The surface this binder covers is mostly helical: a patch of leucine, valine, methionine, phenylalanine and alanine, bordered by charged side chains. It belongs to an HPt domain-containing protein from Burkholderiales, and the binder is a nanobody. All structures here are computed rather than measured, as is every verdict on whether a change helps binding, harms it or leaves it alone.

The target, possibly one domain of a longer protein: MHYDPREALERIDNDTDLLAMLIKVFIKECPNYIGKLQTACDRQDLSALGDAAHNVKGASAAIGFEDCRSLAEELEVTCRQSGVKSISHFENSTARLIEILNTCETPLNDWAKKNRA

The starting nanobody: QVQLVESGGGLVQAGGSLRLSCAASGASSSFGVMTWFRQAPGKEREFVAAVIFKYDLTTYLPSVKGRFTISRDNAKNTVYLQMSSLKPEDTAVYYCGGDENYFGIIYKNPAYWGQGTQVTVSS

Co-folded model of the target and the binder:
């Protein structure tokens, strides 16, 4: 996993303290993101799963967490496609997103600590 | 219909202090974050301070850190910006913003924001 928030920093005028706070918020929100993703997936509720993925996509984009943003986008798009999809496809996509959310704290915190002003 | 109303602006001499207030009214508040921005004539709007309510996290524009303090009064549904050691470059219209989404503040376009209150710091 790699984290390079260069573009996200540029949007906020290179305010590293603001980005560090938003990273902390993202990490604190991870249990909520995971809970909603897992619940929607377990219920096979594609509307709720897509909404949960959309929320993660927005939060990830804001802090420039591109690996997470792209997985969340992929899941959201899949949930909103018409037509028949296998349940294992949604389960695999959801599991990949949950895994990155479960493992992101250390690399995100390491960046935030090294780059605080 | 949510409304944000800033108050507490005015004219103050350099080195002085002011406390700005931002009162939220209307529908039940669901803001996850409240912010202060400022805009001087001919300049772009600038982030000043934010508070994330759920986690009680705050952050500040580097040039105001140590001089400004954002705080809230949950009983009054009000956010404050205590400004001290004011400098002429702090002269601006100060806006209060609010958003349900913590991450919305990075776009300098909060979902709700008020009319602004003028702060003028004379040398």
């Amino acid at each position: 996993m790699h984290y390079d928030p260069r573009e996200a920093l540029e949007r906020i005028d290179n305010d590293t303290d603001l980005l560090a706070m938003l990273i902390k918020v993202f990490i604190k929100e991870c249990p909520n993101y995971i809970g909603k993703l897992q619940t929607a997936c377990d219920r096979q509720d594609l509307s709720a799963l897509g909404d949960a993925a959309h929320n993660v996509k927005g939060a990830s984009a804001a802090i420039g967490f591109e690996d997470c943003r792209s997985l969340a986008e992929e899941l959201e798009v899949t949930c909103r496609q018409s037509g028949v999809k296998s349940i294992s496809h949604f389960e695999n996509s959801t599991a990949r997103l949950i895994e990155i959310l479960n493992t992101c704290e250390t690399p995100l915190n390491d960046w935030a600590k090294k780059n605080r002003a | 219909q949510v409304q944000l109303v800033e108050s507490g602006g005015g004219l103050v001499q350099a080195g002085g202090s002011l406390r700005l207030s931002c009162a939220a009214s209307g529908a039940s508040s669901s803001f996850g974050v409240m912010t202060w921005f400022r805009q001087a004539p001919g300049k772009e709007r600038e982030f000043v301070a934010a508070v994330i309510f759920k986690y009680d996290l705050t952050t500040y524009l580097p040039s105001v850190k140590g001089r400004f303090t954002i705080s809230r009064d949950n009983a009054k549904n009000t956010v404050y910006l205590q400004m001290s050691s004011l400098k002429p470059e702090d002269t601006a219209v100060y806006y209060c913003g609010g958003d349900e989404n913590y991450f919305g503040i990075i776009y300098k376009n909060p979902a709700y924001w008020g009319q602004g209150t003028q702060v003028t710091v004379s040398s």

Numbering is sequential along each chain, with no antibody scheme applied. At the start, the binder's CDR2 lies along target Leu18, Met21, Val25 and Lys28, while Phe103 of CDR3 sits among target Leu22, Val25, Phe26, Ala59, Ala62 and Ile63. Binder Lys54, Lys65 and Lys108 form salt bridges with target Glu29, Asp17 and Asp13, respectively. Every change is made in the binder, and each variant is compared with the parent sequence, the best design up to that point.

We begin with Ile52Leu, whose predicted binding is far weaker than that of the parent sequence. In CDR2, isoleucine touches target Met21 and Val25, whereas leucine reaches only Val25. CDR3 contacts rearrange too, with binder Phe103 losing target Leu22 and Val25. The two isomers are equally large and similarly greasy, so the position of the branch probably matters.

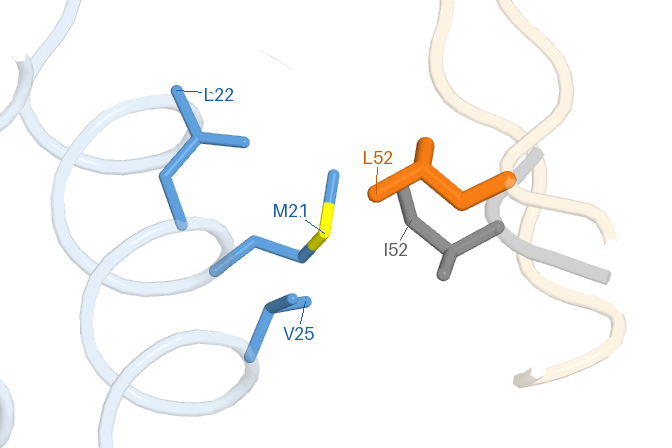
Ile52Leu near target Met21, Leu22 and Val25, with the old side chain gray, the new one orange and target residues blue. Throughout, dashed lines are the polar contacts of just the one model drawn; some don't hold up in repeat predictions, and the text doesn't count them.

The interaction made by the Gly32Arg, Tyr102Pro and Tyr107Ala variant is predicted to lose strength. Arg32 gives CDR1 a salt bridge to target Glu29. In CDR3, Pro102 keeps the tyrosine's contact with target Val25 but not with Glu29, and position 107 has no steady partner either way. The new charge pair is not enough, and no one change can be blamed.

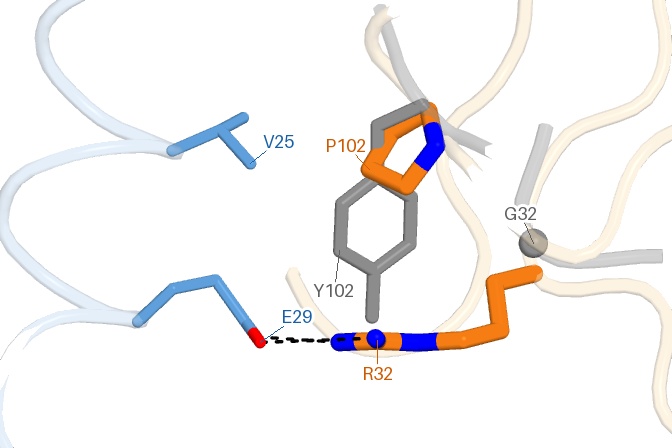
Tyr102Pro and Gly32Arg with target Val25 and Glu29.

Once Thr59Leu, Ile105Trp and Lys108Tyr are introduced, the nanobody becomes a much weaker binder in the model. Leu59 still meets target Leu18 and Met21, but Trp105 loses the isoleucine's hold on target Leu18 and Leu22. Tyr108 trades the salt bridge for contact with target Arg11 and Ala61. The binder shifts, and its Ile52 leaves target Met21 and Val25, suggesting that the added bulk fits poorly.

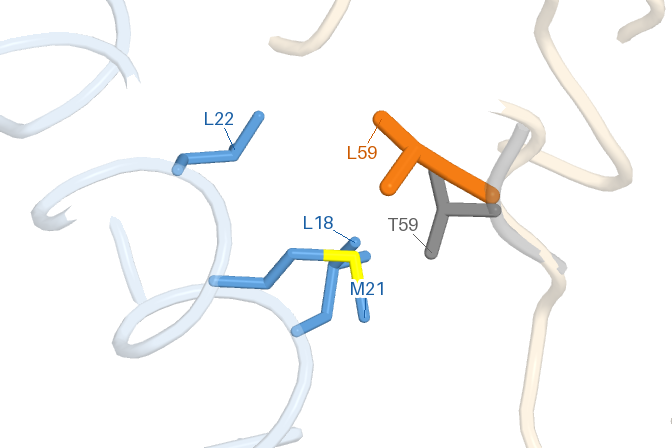
Thr59Leu near target Leu18, Met21 and Leu22, with the old binder laid onto the new pose.

The variant with Val33Ile, Tyr102Pro and Ile105Val is expected to gain affinity. Position 33 in CDR1 has no steady target contact before or after. Pro102 only grazes target Leu22 and Val25, and the shorter Val105 keeps target Leu22 while giving up Leu18. Contacts do not explain the gain, though proline might help set the loop's shape. All three changes enter the parent sequence.

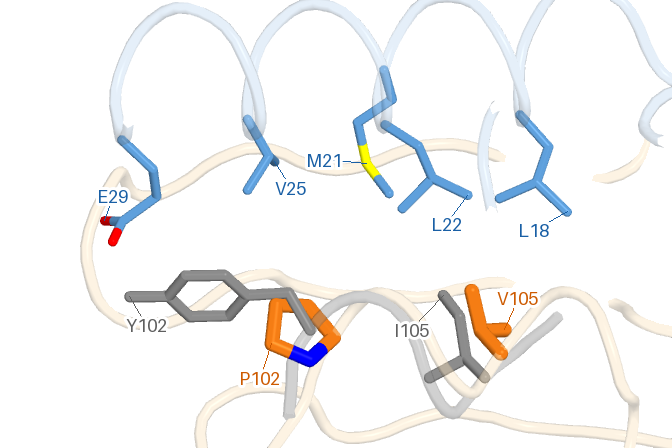
Ile105Val and Tyr102Pro with target Leu18, Met21, Leu22, Val25 and Glu29.

Were the binder to take on Leu57Phe, Thr59Ile and Lys108Leu, the computed result would be a large loss of binding. Phe57 keeps target Lys24 but exchanges Met21 for Lys28, Ile59 loses target Leu18, and Leu108 cannot form the salt bridge. Framework Phe47 and Lys65 also part from target Leu18 and Asp17. Greasier side chains here yield a less complete interface.

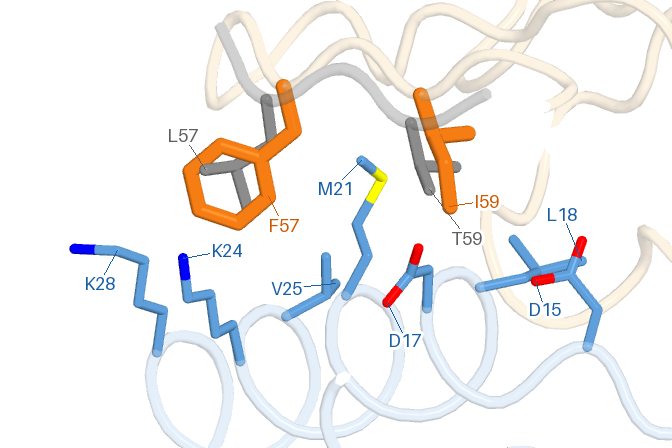
Leu57Phe and Thr59Ile near target Asp17, Leu18, Met21, Lys24 and Lys28.

The binder is next changed by Thr59Pro, and severe impairment is predicted. Threonine touches target Leu18 and Met21, proline only Leu18. The binder moves, and its Phe47, Ile52 and Leu57 lose target Leu18, Met21 and Lys24, respectively. Proline restricts the backbone and lacks an amide hydrogen, so it may distort this stretch of CDR2.

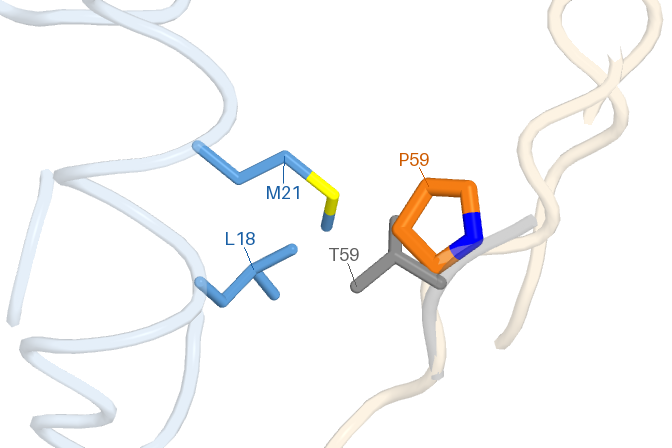
Thr59Pro with target Leu18 and Met21, the old binder laid onto the new pose.

For Thr58Met, modelled binding is on par with that of the parent sequence. Both side chains merely brush target Met21. This CDR2 position probably faces largely away from the interface, where extra length has little to offer. Threonine stays.

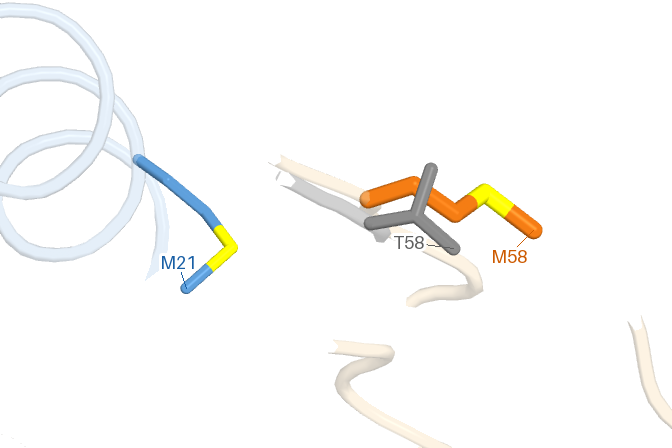
Thr58Met beside target Met21.

The interaction made by the Tyr55Phe variant keeps its predicted strength. In CDR2, tyrosine rests against target Lys28 and Glu29, hydrogen bonding to the backbone of the former and to the latter. Phenylalanine gives up those bonds, retains both neighbors and adds target Val25. The ring seems to matter more than the hydroxyl, perhaps because water can satisfy exposed polar groups equally well. The parent sequence keeps tyrosine.

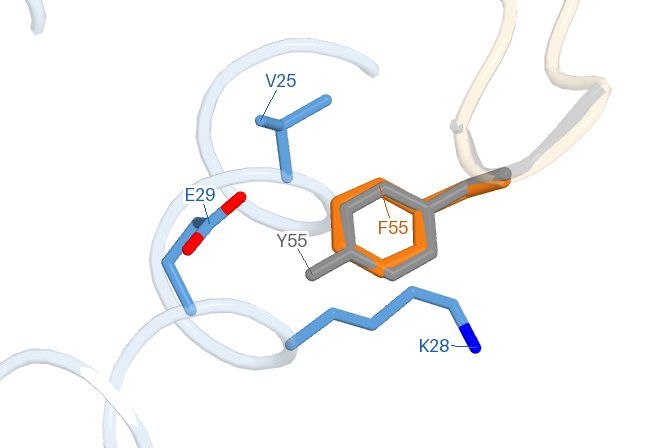
Tyr55Phe with target Val25, Lys28 and Glu29.

With Tyr55Phe, Phe103Leu and Ile106Thr in place, the nanobody is predicted to bind more weakly. Leu103 stays in the hydrophobic pocket but falls short of target Ile63, and the polar Thr106 loses target Ile12 and Ala62. Since Tyr55Phe alone is neutral, poorer nonpolar contact from CDR3 is the likelier cause, although we cannot separate those two changes.

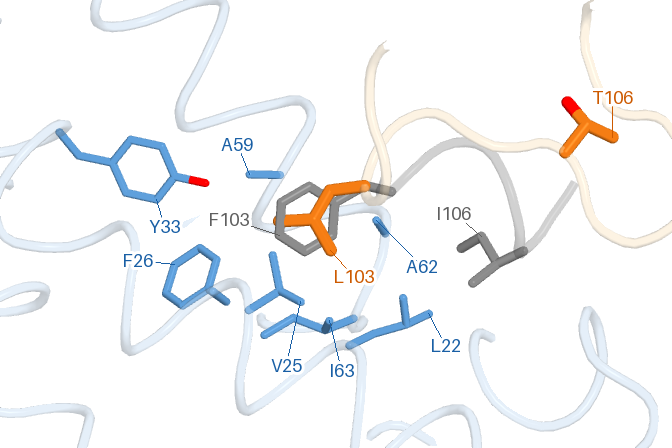
Phe103Leu and Ile106Thr with target Leu22, Val25, Phe26, Ala59, Ala62 and Ile63.

The variant combining Tyr55Phe, Leu57Gly and Lys108Tyr is expected to lose much of its affinity. Glycine has no side chain to cover target Met21 and Lys24, and Tyr108 replaces the salt bridge with glancing contact at target Ile12 and Asp13. Phe55 slips from target Glu29 toward Lys24. A gap left by the leucine is a plausible contributor.

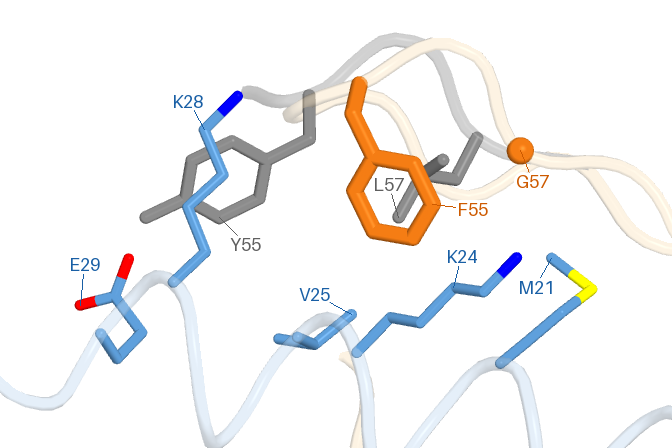
Tyr55Phe and Leu57Gly with target Met21, Lys24, Val25, Lys28 and Glu29.

Should the binder adopt Pro102Val, no change in binding is predicted. Valine skims target Leu22 and Val25 just as proline does. Proline's rigidity therefore seems inessential at this CDR3 position, though the parent sequence retains it.

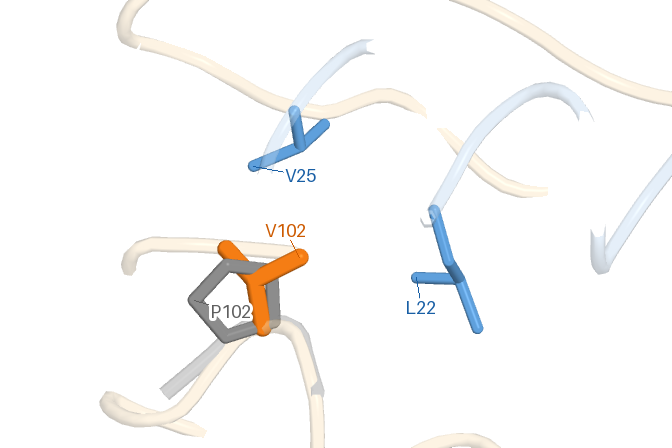
Pro102Val beside target Leu22 and Val25.

The next change is Phe53Pro, and what follows for computed binding is enhancement. Neither residue makes steady contact with the target, so any explanation is indirect. Lying between binder Ile52 and Lys54, proline may hold CDR2 in a shape that presents those neighbors well. It joins the parent sequence.

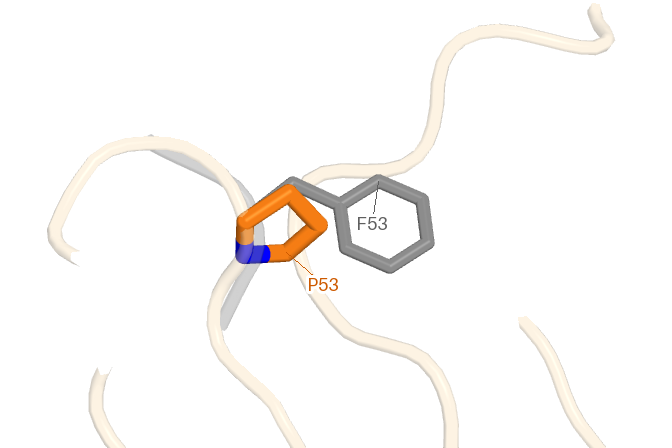
Phe53Pro, with no target residue close enough to be drawn.

When Gly32Arg is assessed alone, its predicted binding matches that of the parent sequence. Arginine again bridges to target Glu29, where glycine offers nothing, but binder Tyr55 loses its hydrogen bond to the backbone of target Lys28. An exposed salt bridge often barely repays the cost of shedding water, which may be the case here. Glycine remains.

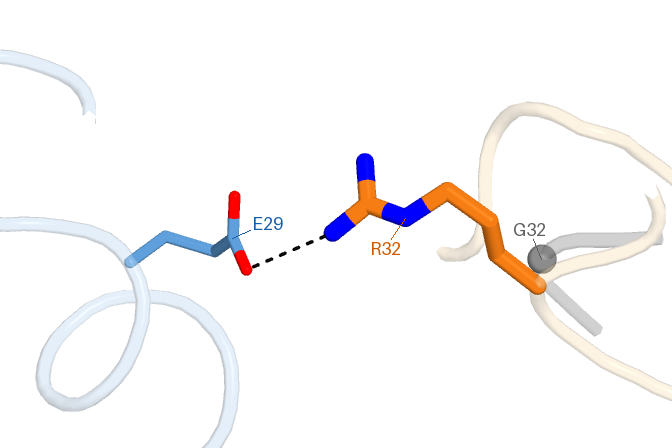
Gly32Arg with target Glu29.

The interaction made by the Ser29Gly, Ile106Val and Tyr107Ala variant holds its strength in the model. Position 29 in CDR1 stays clear of the target, and Val106 preserves the isoleucine's contacts with target Ile12 and Ala62. Ala107 gives up the contact that tyrosine now makes with target Arg11, which thus appears dispensable. None of these changes is carried forward.

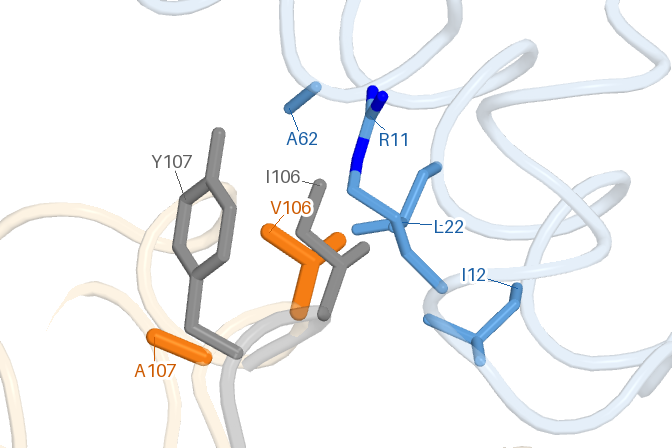
Ile106Val and Tyr107Ala with target Arg11, Ile12, Leu22 and Ala62.

Once Leu57Ser, Phe103Tyr and Tyr107Leu are made, the nanobody is a far weaker binder by prediction. The small, polar Ser57 keeps target Met21 but loses Lys24 and Lys28, whose long carbon stems suit a leucine. Tyr103 loses target Val25 and Phe26 from its nonpolar contacts, and Leu107 misses target Arg11. Any of these could contribute.

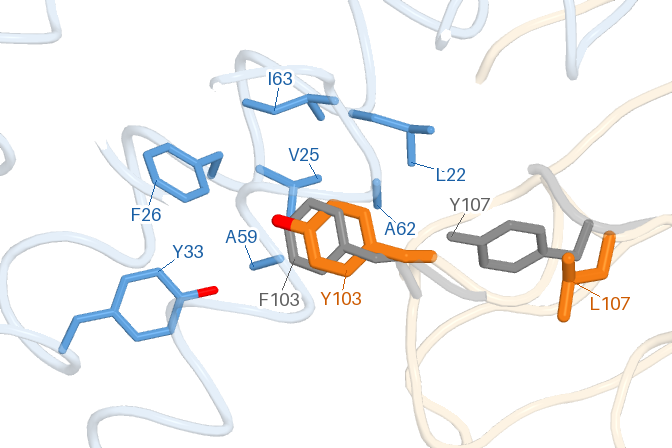
Phe103Tyr and Tyr107Leu with target Leu22, Val25, Phe26, Ala59, Ala62 and Ile63.

The Ser28Val variant is expected to keep the affinity of the parent sequence. Neither side chain at this CDR1 position engages the target, so the added hydrophobic surface has no partner there. Serine is retained.

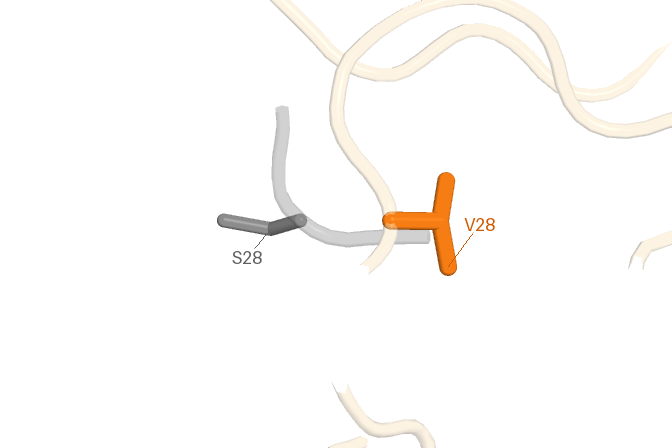
Ser28Val, with the old binder laid onto the new pose and no target residue near enough to draw.

Were the binder to acquire Thr58Met, Phe103Tyr and Tyr107Trp, predicted binding would be essentially unchanged. Met58 again brushes target Met21, and Trp107 maintains contact with target Arg11. Tyr103 makes the same reduced nonpolar contacts as before, but now hydrogen bonds to the backbone of target Phe26. Tyrosine can evidently be accommodated, which casts more suspicion on Leu57Ser in the earlier combination. The parent sequence stands.

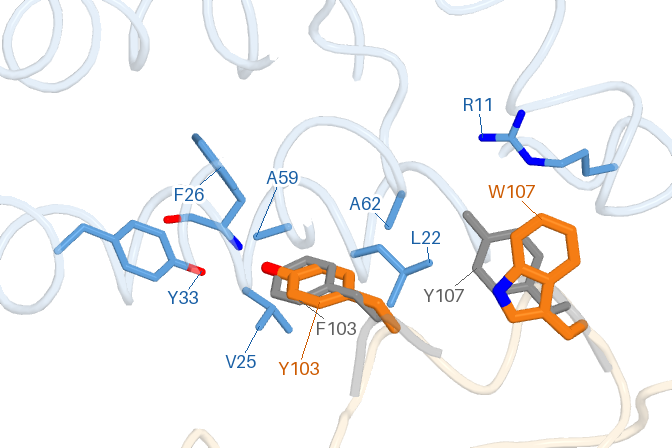
Phe103Tyr and Tyr107Trp with target Arg11, Leu22, Val25, Phe26, Ala59 and Ala62.

The binder is changed by Ser29Glu, Ile106Val and Pro110Ile, and enhanced binding is predicted. Val106 still meets target Ile12 and Ala62, while positions 29 in CDR1 and 110 in CDR3 have no steady target contact before or after. Binder Lys108 even loses its salt bridge to target Asp13. The contacts leave this gain unexplained, and all three changes are carried forward together.

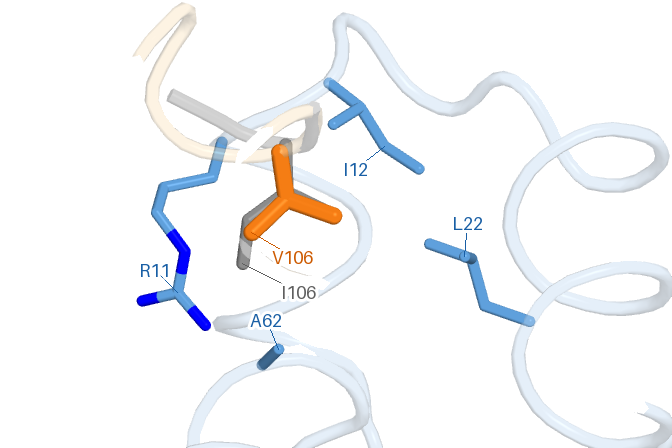
Ile106Val with target Arg11, Ile12, Leu22 and Ala62.

This last variant is the best design overall, with a confidently modelled interface and far better predicted binding than the start. It carries Ser29Glu, Val33Ile, Phe53Pro, Tyr102Pro, Ile105Val, Ile106Val and Pro110Ile.

Its sequence: QVQLVESGGGLVQAGGSLRLSCAASGASESFGIMTWFRQAPGKEREFVAAVIPKYDLTTYLPSVKGRFTISRDNAKNTVYLQMSSLKPEDTAVYYCGGDENPFGVVYKNIAYWGQGTQVTVSS

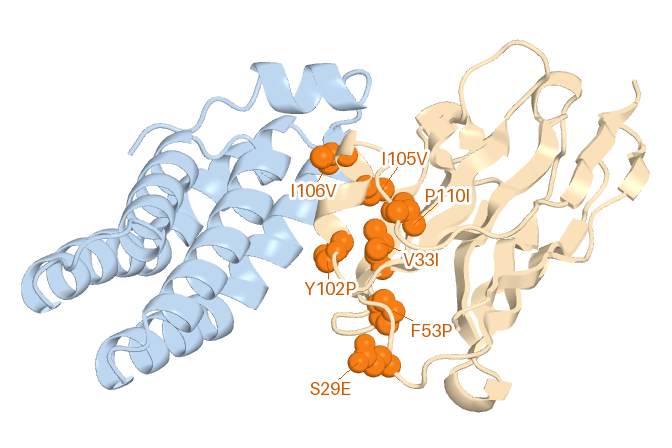
The whole final complex, target pale blue and binder pale orange, with side chains that differ from the start as orange spheres.

For this target, the predictions favor close-fitting nonpolar side chains over sheer bulk. In the binder's CDR2, they favor Ile52 against target Met21 and Val25, Leu57 across target Met21 and Lys24, and the compact Thr59 against target Leu18 and Met21. Position 55 takes either tyrosine or phenylalanine beside target Lys28 and Glu29. In CDR3, they favor an aromatic ring at 103 in the pocket lined by target Leu22, Phe26, Ala59, Ala62 and Ile63, with small branched hydrophobic residues at 105 and 106 covering target Leu22, Ile12 and Ala62.

At the rim, binder Lys54 and Lys65 remain paired with target Glu29 and Asp17, but a further bridge to Glu29 brings no predicted benefit, and the one to Asp13 can be spared. Positions without target contact deserve attention, as proline at binder position 53 shows. The predictions argue against leucine at 52 and proline at 59. Less directly, since these changes come only in combinations, they discourage replacing Leu57, enlarging positions 59 or 105, and making position 106 polar.